Shaping a minibinder against a ubiquitin-like domain protein

The target, a ubiquitin-like domain-containing protein from Betulaceae: MAITIRRLGYPFKLKIPVVAKIVDIKIQLEKMIGLSPNKMDLTYNEEVLRDELTVLDYQITPATTLIAYHKILIWIKADPVHLCSLLVRDVTVGQVKEILRAEFGLDVENKRLQFPRGHNLIDRCYLSAYRVDEESELYLV

The starting binder, 66 residues long: SSAAEKRFLIREIMRIMREGGLDREFAELMGVRPGDLEERMRSLPEEELREAFLEVRRRFRARRAQ

The predicted pose of the binder on its target:
Amino acid sequence: MAITIRRLGYPFKLKIPVVAKIVDIKIQLEKMIGLSPNKMDLTYNEEVLRDELTVLDYQITPATTLIAYHKILIWIKADPVHLCSLLVRDVTVGQVKEILRAEFGLDVENKRLQFPRGHNLIDRCYLSAYRVDEESELYLV
Amino acid sequence: SSAAEKRFLIREIMRIMREGGLDREFAELMGVRPGDLEERMRSLPEEELREAFLEVRRRFRARRAQ
């Protein structure tokens, strides 16, 4: 079936099997937009679609439009210790802290993220506002 | 979305795009002619402009790696 993937306001059209996995869609889409599957989120109604699930699992139809988002790799440190690496969209600083708490069990209450070192980030602000980019090192203090 | 925040994003995207010689490449990605890029970006919601900002920086970095 033909589906629509919106990227930066442009509706890309893809032909996919109705039994396709989400990862299969990302592999085809990579050829068109230049994002590798592991650097891409596909969303429907703001839900991030899981690679191992299928078009049928999400009830995707030809009328459905998915949105493709770019993820960047960032590093989280508590100097000099490397705590973890994250693949994230352009989320808020507070959302990064919630990922650290929920997915990595890190104590983030009463702590702050810094980028670069010594410069506090505000929880409600987006990472892009601080020019956080691929391989940026954020410090949890 | 704030009009000031969108104007800042568009200005930065256009600056990086021109510095990197990415106008044609980015226009193809967005389905417009290079001369229509700025107008297309004004029609985008802030979330998509933040995505475009990341995309232009990714392509600029890749261009410099060549």

The site on the target includes R6, R7 and Y10 beside a loop carrying L8 and G9, the strand residues Y69, H70 and I72, and a largely polar patch around D90, Y126, S128, R131 and D133. The starting binder lays helix 4 across this surface, while helix 2 and the loop residue L44 gather around target L8. Every structure and binding change here is a computational prediction, not an observation. Each variant is compared with the current lead, at first the starting binder.

Is R40E+R50A+R61W an upgrade for binding?

Prediction: no, it's a downgrade. In the lead, R40 on helix 3 grazes target G9, while on helix 4, R50 lies against target Y126 and forms a salt bridge with D90, and R61 pairs with target D133. The variant cannot be placed reliably. Losing positive charge opposite the aspartates is a plausible cause, though no mutation is isolated.

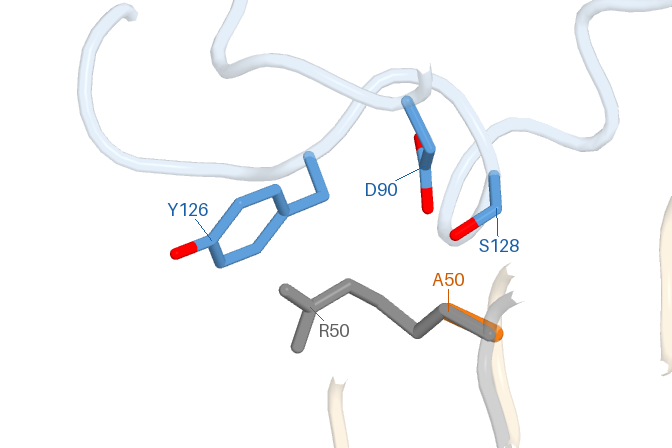
R50A, overlaid on the earlier design's pose near target D90, Y126 and S128, with the old side chain gray, the new one orange and target residues blue. Each close-up shows one of several predicted models, with close polar atoms joined by dashes; the text counts only contacts that most of the models share.

What would you expect from F26M+E48N+E55D?

Prediction: weaker binding, likely. F26 on helix 2 rests on target L8. On helix 4, E48 pairs with target R6, and E55 pairs with R7 while touching L8. No dependable pose emerges. Asparagine has no charge and aspartate has less reach, so both salt bridges may suffer.

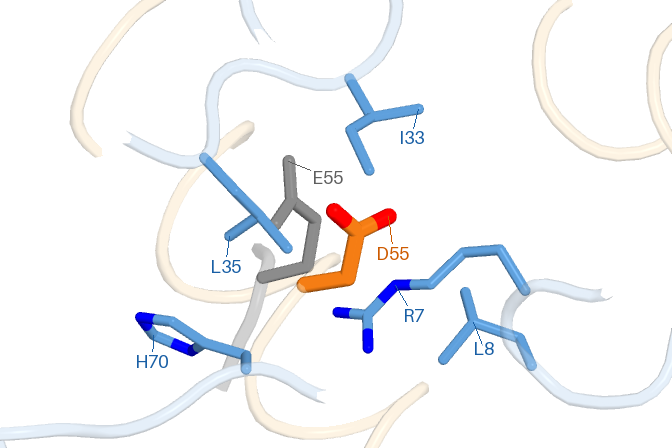
E55D, with target R7, L8 and H70.

Is complex formation favoured or disfavoured by F26Y+R50S+F53V?

Prediction: disfavoured. The mutations add a hydroxyl to the ring beside target L8, remove the arginine that pairs with target D90, and shrink the helix 4 side chain covering target S128. The binder's position becomes uncertain. Both variants lacking R50 fare worse, which suggests it matters without proving it.

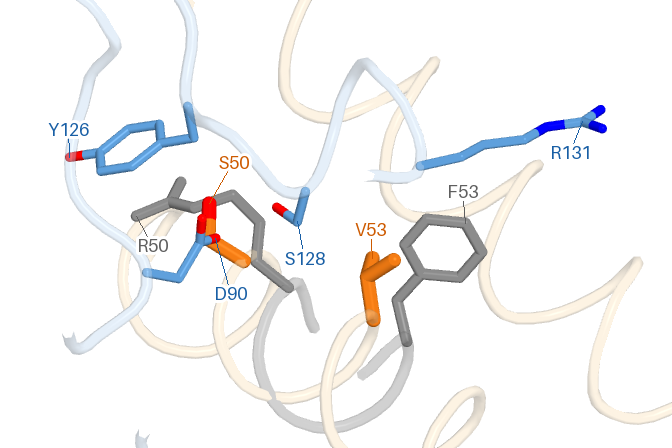
R50S+F53V, with target D90, Y126, S128 and R131.

Does L29R+L44Q improve on the current lead?

Prediction: no, it's a step down. Both leucines pack against target L8, and L29, on helix 2, also reaches target I33. The model finds no convincing arrangement for the variant. Charged and polar groups probably make a poor cover for these greasy side chains.

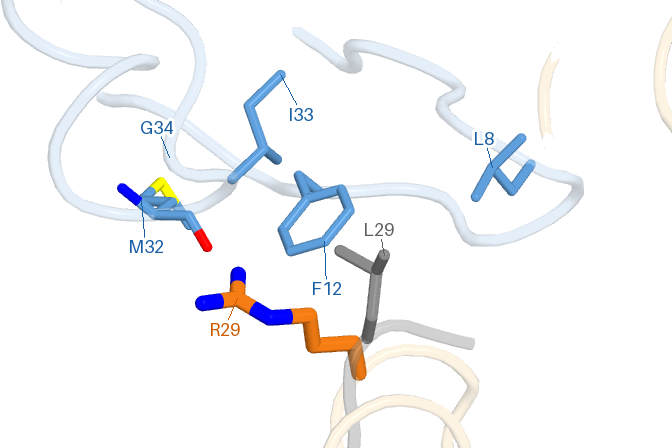
L29R, overlaid on the earlier design's pose near target L8, M32 and I33.

What should happen to binding with R58K alone?

Prediction: expect it to weaken. R58 on helix 4 lies against target L35 and H70, and with lysine the pose is no longer trustworthy. Since the charge is unchanged, arginine's length or broad, flat tip may be what counts.

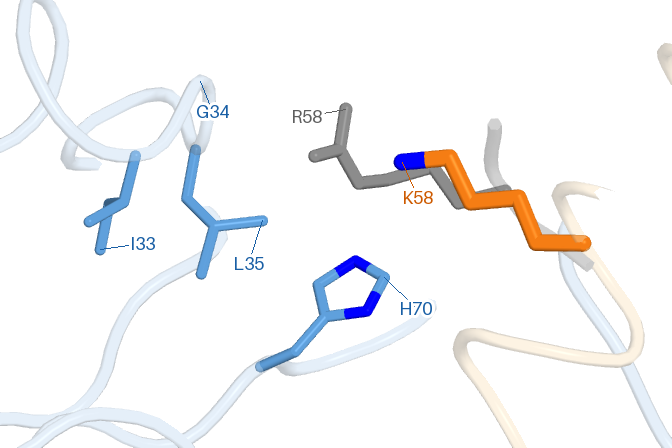
R58K, with target L35 and H70.

Does E51A favour or disfavour the complex?

Prediction: it favours it. E51 on helix 4 forms a salt bridge with target R7, hydrogen-bonds to the H70 backbone and packs on Y69. Alanine keeps only the Y69 contact. Elsewhere, binder E48 gains a hydrogen bond to the target G9 backbone, R50 gains one to target S128, and L54 settles against target H70, although L29 leaves target I33 and E47 loses its hydrogen bond to target Y69. Perhaps a small side chain lets the helix seat better, or burying the glutamate costs more than its bonds repay. This variant becomes the current lead.

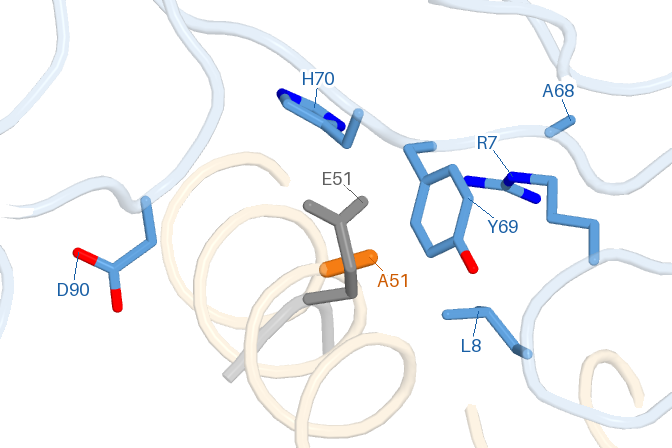
E51A, with target R7, Y69 and H70.

Is L54Y+R57K an upgrade?

Prediction: no, it's a sideways move. On helix 4, tyrosine keeps leucine's contacts with target H70, I72, R89 and D90 and adds K71. Lysine still touches target D133 but lacks arginine's salt bridge to it. A gain and a loss may cancel, or both may be minor. The lead stays.

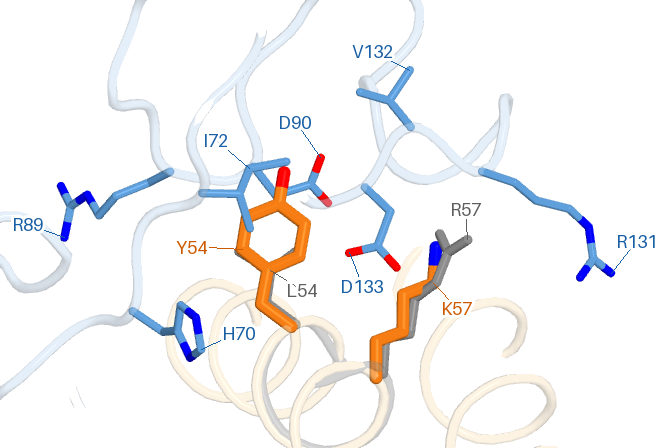
L54Y+R57K, with target H70, I72, D90 and D133.

What would you expect if R40K+E47M were applied?

Prediction: stronger binding, probably. Where R40 only brushes target G9, lysine packs against it and hydrogen-bonds to its backbone. On helix 4, methionine replaces glutamate against target Y69, and a flexible nonpolar chain plausibly suits that aromatic ring. Binder R61 also gains packing on target D133. The credit cannot be divided, and both mutations are carried forward.

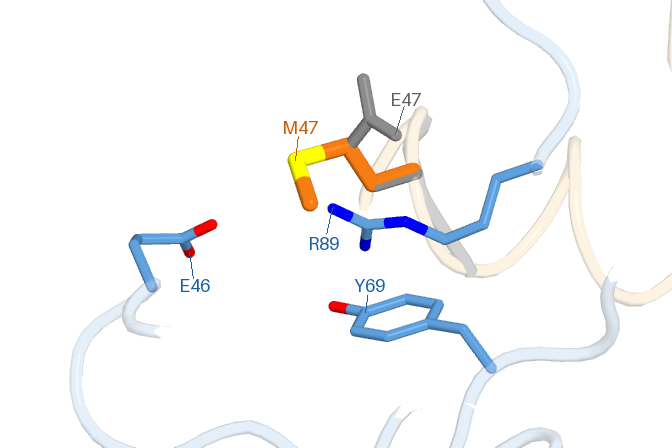
E47M, with target E46, Y69 and R89.

Is complex formation helped or hindered by L29I+R64Q?

Prediction: helped. In the current lead, L29 only skims target R7, L8 and Y10, whereas isoleucine packs against L8. Position 64, near the end of helix 4, has no lasting target contact either way. Binder L44 now rests on target G9 and R57 bonds to the target V132 backbone, while M30, E48 and L54 lose contacts with target L8, G9 and H70, respectively. A better fit at 29 is the natural reading, but R64Q may contribute. Both join the lead.

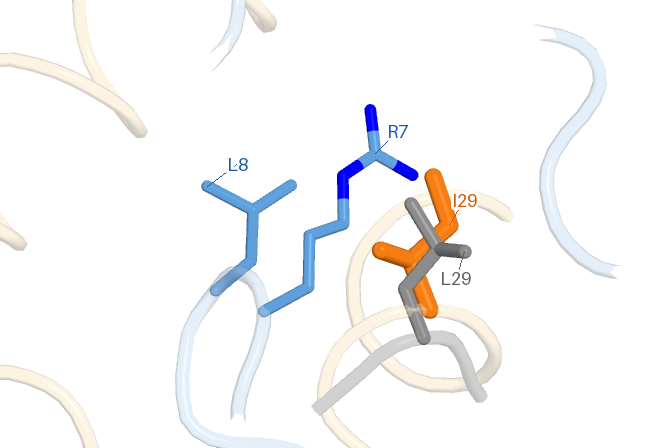
L29I, with target R7 and L8.

Is L44F+L54T a step up for binding?

Prediction: no, it's a downgrade. Phenylalanine extends the loop's contact from target G9 to L8 as well. Threonine, however, hardly reaches target I72 and D90, whereas leucine packs on D90. That lost packing, or threonine's poor helix propensity, may outweigh any gain from the ring.

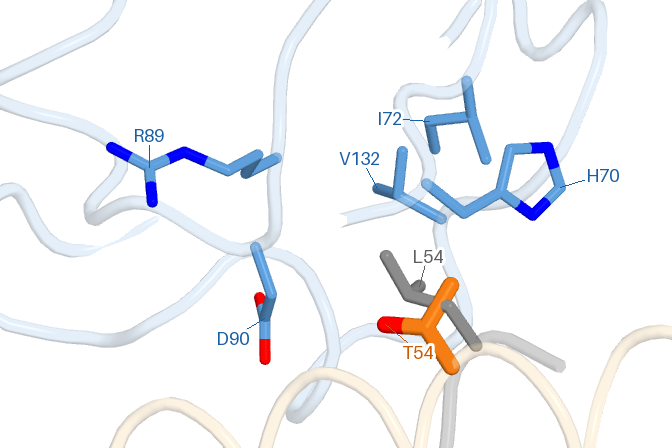
L54T, with target H70, I72 and D90.

What would you expect from F26M+L44F+F53L?

Prediction: expect stronger binding. F44 again covers target L8 and G9, now with L54 intact. Neither residue at 26 holds a steady target contact, and L53 makes less contact with target S128 than phenylalanine does. Binder E48 shifts from target I67 and Y69 toward R6 and the G9 backbone, A51 leaves target Y69, and R57 approaches the like-charged target R131. The wider cover from F44 is an appealing explanation, though it is not isolated. All three mutations enter the lead.

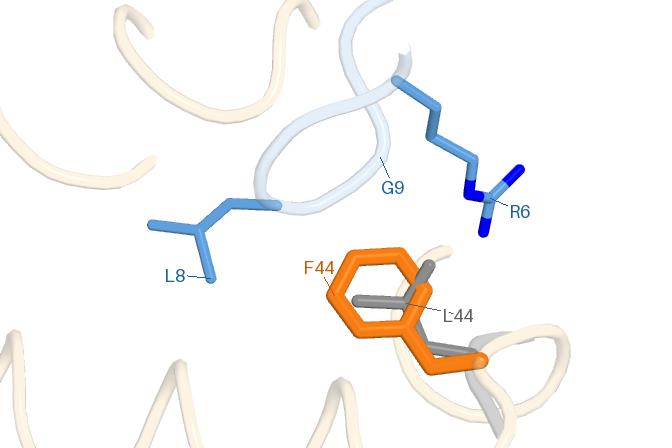
L44F, with target R6, L8 and G9.

Is the complex favoured or disfavoured by I29V+M30L?

Prediction: strongly disfavoured. Both positions on helix 2 pack against target L8 in the current lead. L30 keeps that contact, but the shorter V29 only grazes target L8 and Y10. Binder K40 loses its hold on target G9 and L54 leaves target D90. New contacts with target S128, Y69 and H70 apparently do not compensate.

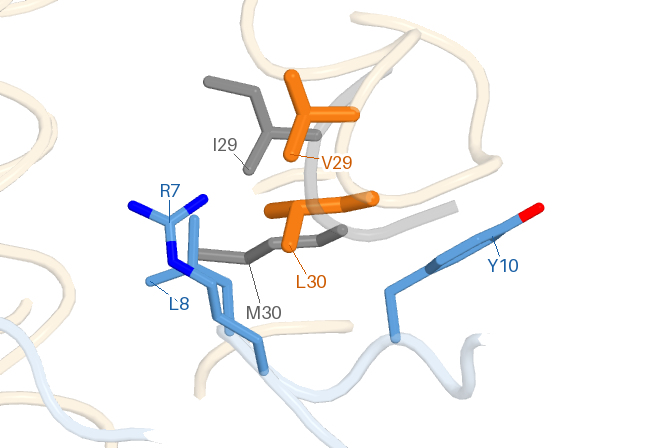
I29V+M30L, with target R7, L8 and Y10.

Is M47F an upgrade over the current lead?

Prediction: no, it's a large downgrade. Phenylalanine keeps methionine's contact with target Y69 and adds I67. Yet binder K40 loses its hydrogen bond to target G9, and E48 its packing on target R6, even as R50 gains a bond to target S128. The rigid ring may nudge the binder out of its preferred seat.

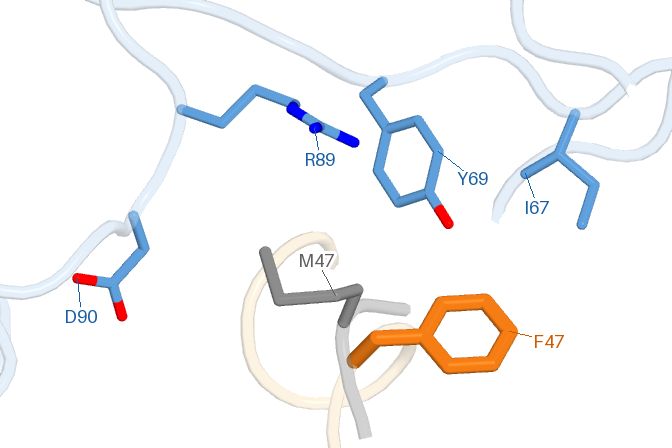
M47F, with target I67 and Y69.

How would you expect binding to respond to I29M+R57T?

Prediction: it likely weakens. Methionine still packs on target L8. In the lead, R57 hydrogen-bonds to the target S128 backbone and lies against R131, while threonine merely brushes target D133. Lost reach at 57 probably outweighs relief from the like charge and fresh packing on target I67, Y69 and S128, though I29M may share the blame.

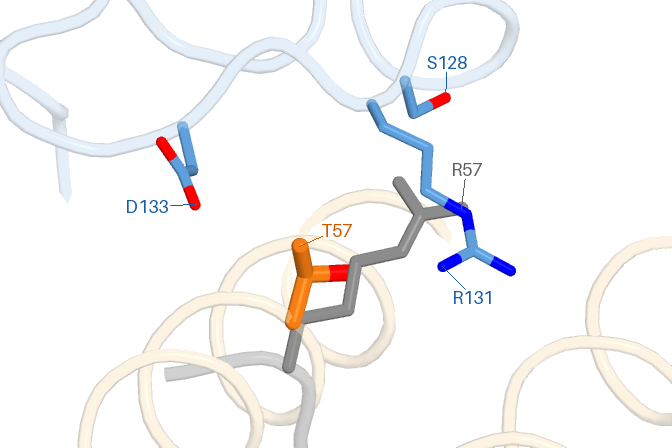
R57T, with target S128, R131 and D133.

Does M30W+S43Y favour or disfavour complex formation?

Prediction: it disfavours it heavily. M30 packs on target L8, and S43 on helix 3 just reaches target R6. With large aromatics at both positions, the model cannot settle on a pose. Crowding around the target loop is a reasonable guess.

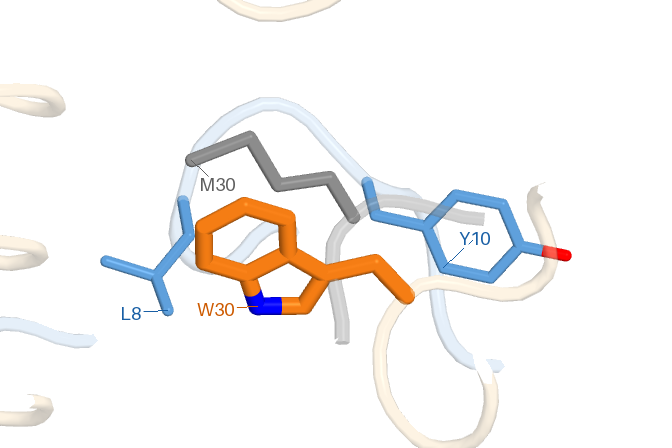
M30W, with target L8 and Y10.

Is M30L by itself an upgrade?

Prediction: no, it's a steep downgrade. Methionine packs on target L8, while leucine here only skims L8 and Y10. Binder I29 also loses target L8 and K40 loses target G9, although binder F8 and R50 gain contacts around target S128. Methionine's unbranched chain seems to fit where leucine does not, so M30L could account for the earlier I29V+M30L result too.

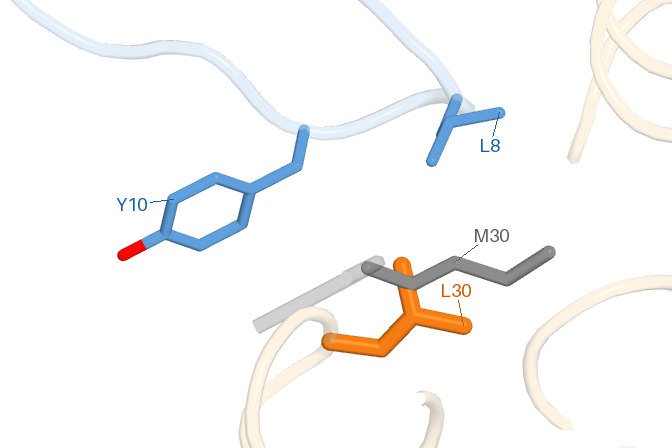
M30L, with target L8 and Y10.

What would you expect from M47D+L54V?

Prediction: much weaker binding. M47 packs on target Y69 and L54 on target D90, and the variant has no reliable placement. Both replacements are shorter and less suited to a helix, and aspartate would bring a charge to the aromatic ring. Either could be responsible.

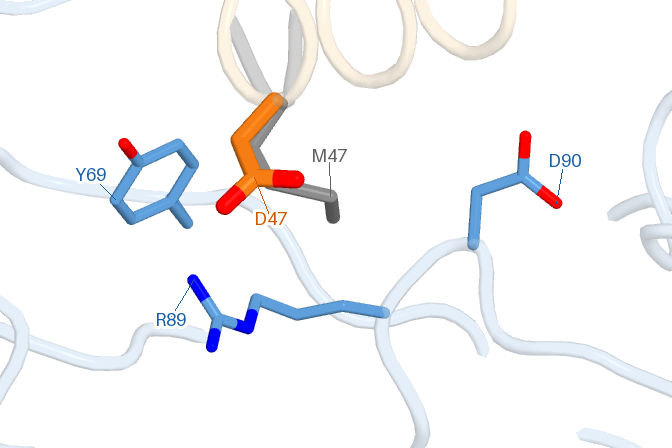
M47D, with target Y69, R89 and D90.

Is complex formation favoured or disfavoured by I13T+G21N?

Prediction: neither; it is roughly unaffected. Position 13 on helix 1 and position 21 in a loop make no sustained target contact before or after, which fits the lack of change. The lead stays.

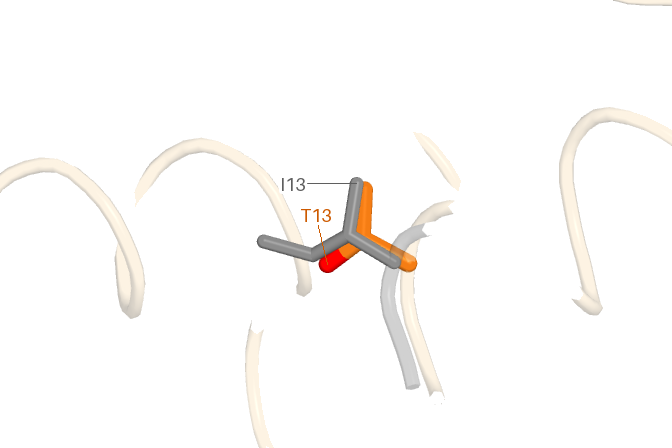
I13T, with no target residue close enough to be drawn.

The best design carries F26M+L29I+R40K+L44F+E47M+E51A+F53L+R64Q. It is predicted to bind far better than the starting binder, with a confidently modelled interface.

Its sequence: SSAAEKRFLIREIMRIMREGGLDREMAEIMGVRPGDLEEKMRSFPEMELRAALLEVRRRFRARQAQ

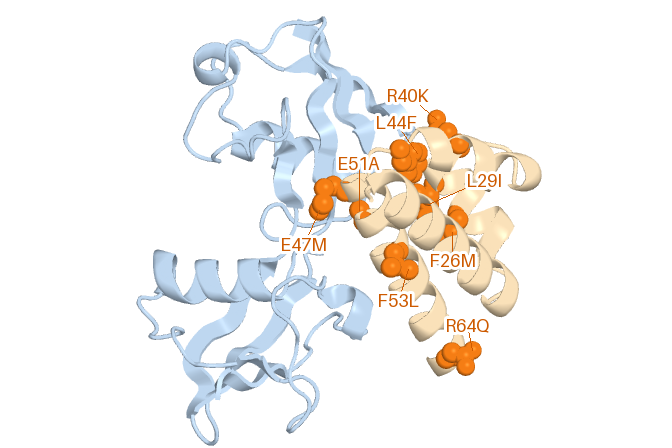
The final complex, with the target pale blue, the binder pale orange and side chains that differ from the start as orange spheres.

So what does this target want? The predictions favour a fitted nonpolar cover for target L8 and G9, supplied by binder I29, M30 and F44, with K40 bonding to the G9 backbone. Along helix 4, they favour flexible methionine at 47 against target Y69, small alanine at 51, and a side chain at least as large as leucine at 54. The best design also keeps binder E48 and E55 paired with target R6 and R7, R50 and R61 paired with target D90 and D133, and R57 reaching target S128. Arginine is preferred to lysine at 58, though its final contacts do not show why.

The clearest things to avoid, from single mutations, are leucine at 30, phenylalanine at 47, lysine at 58 and glutamate at 51. Combined mutations also argue, less firmly, against polar groups at 29 and 44, bulky aromatics at 30 and 43, short side chains at 47, 54 and 57, and disturbing the salt bridges of the best design. Throughout, the predictions reward a side chain that lets its neighbours fit, even when it makes fewer contacts itself.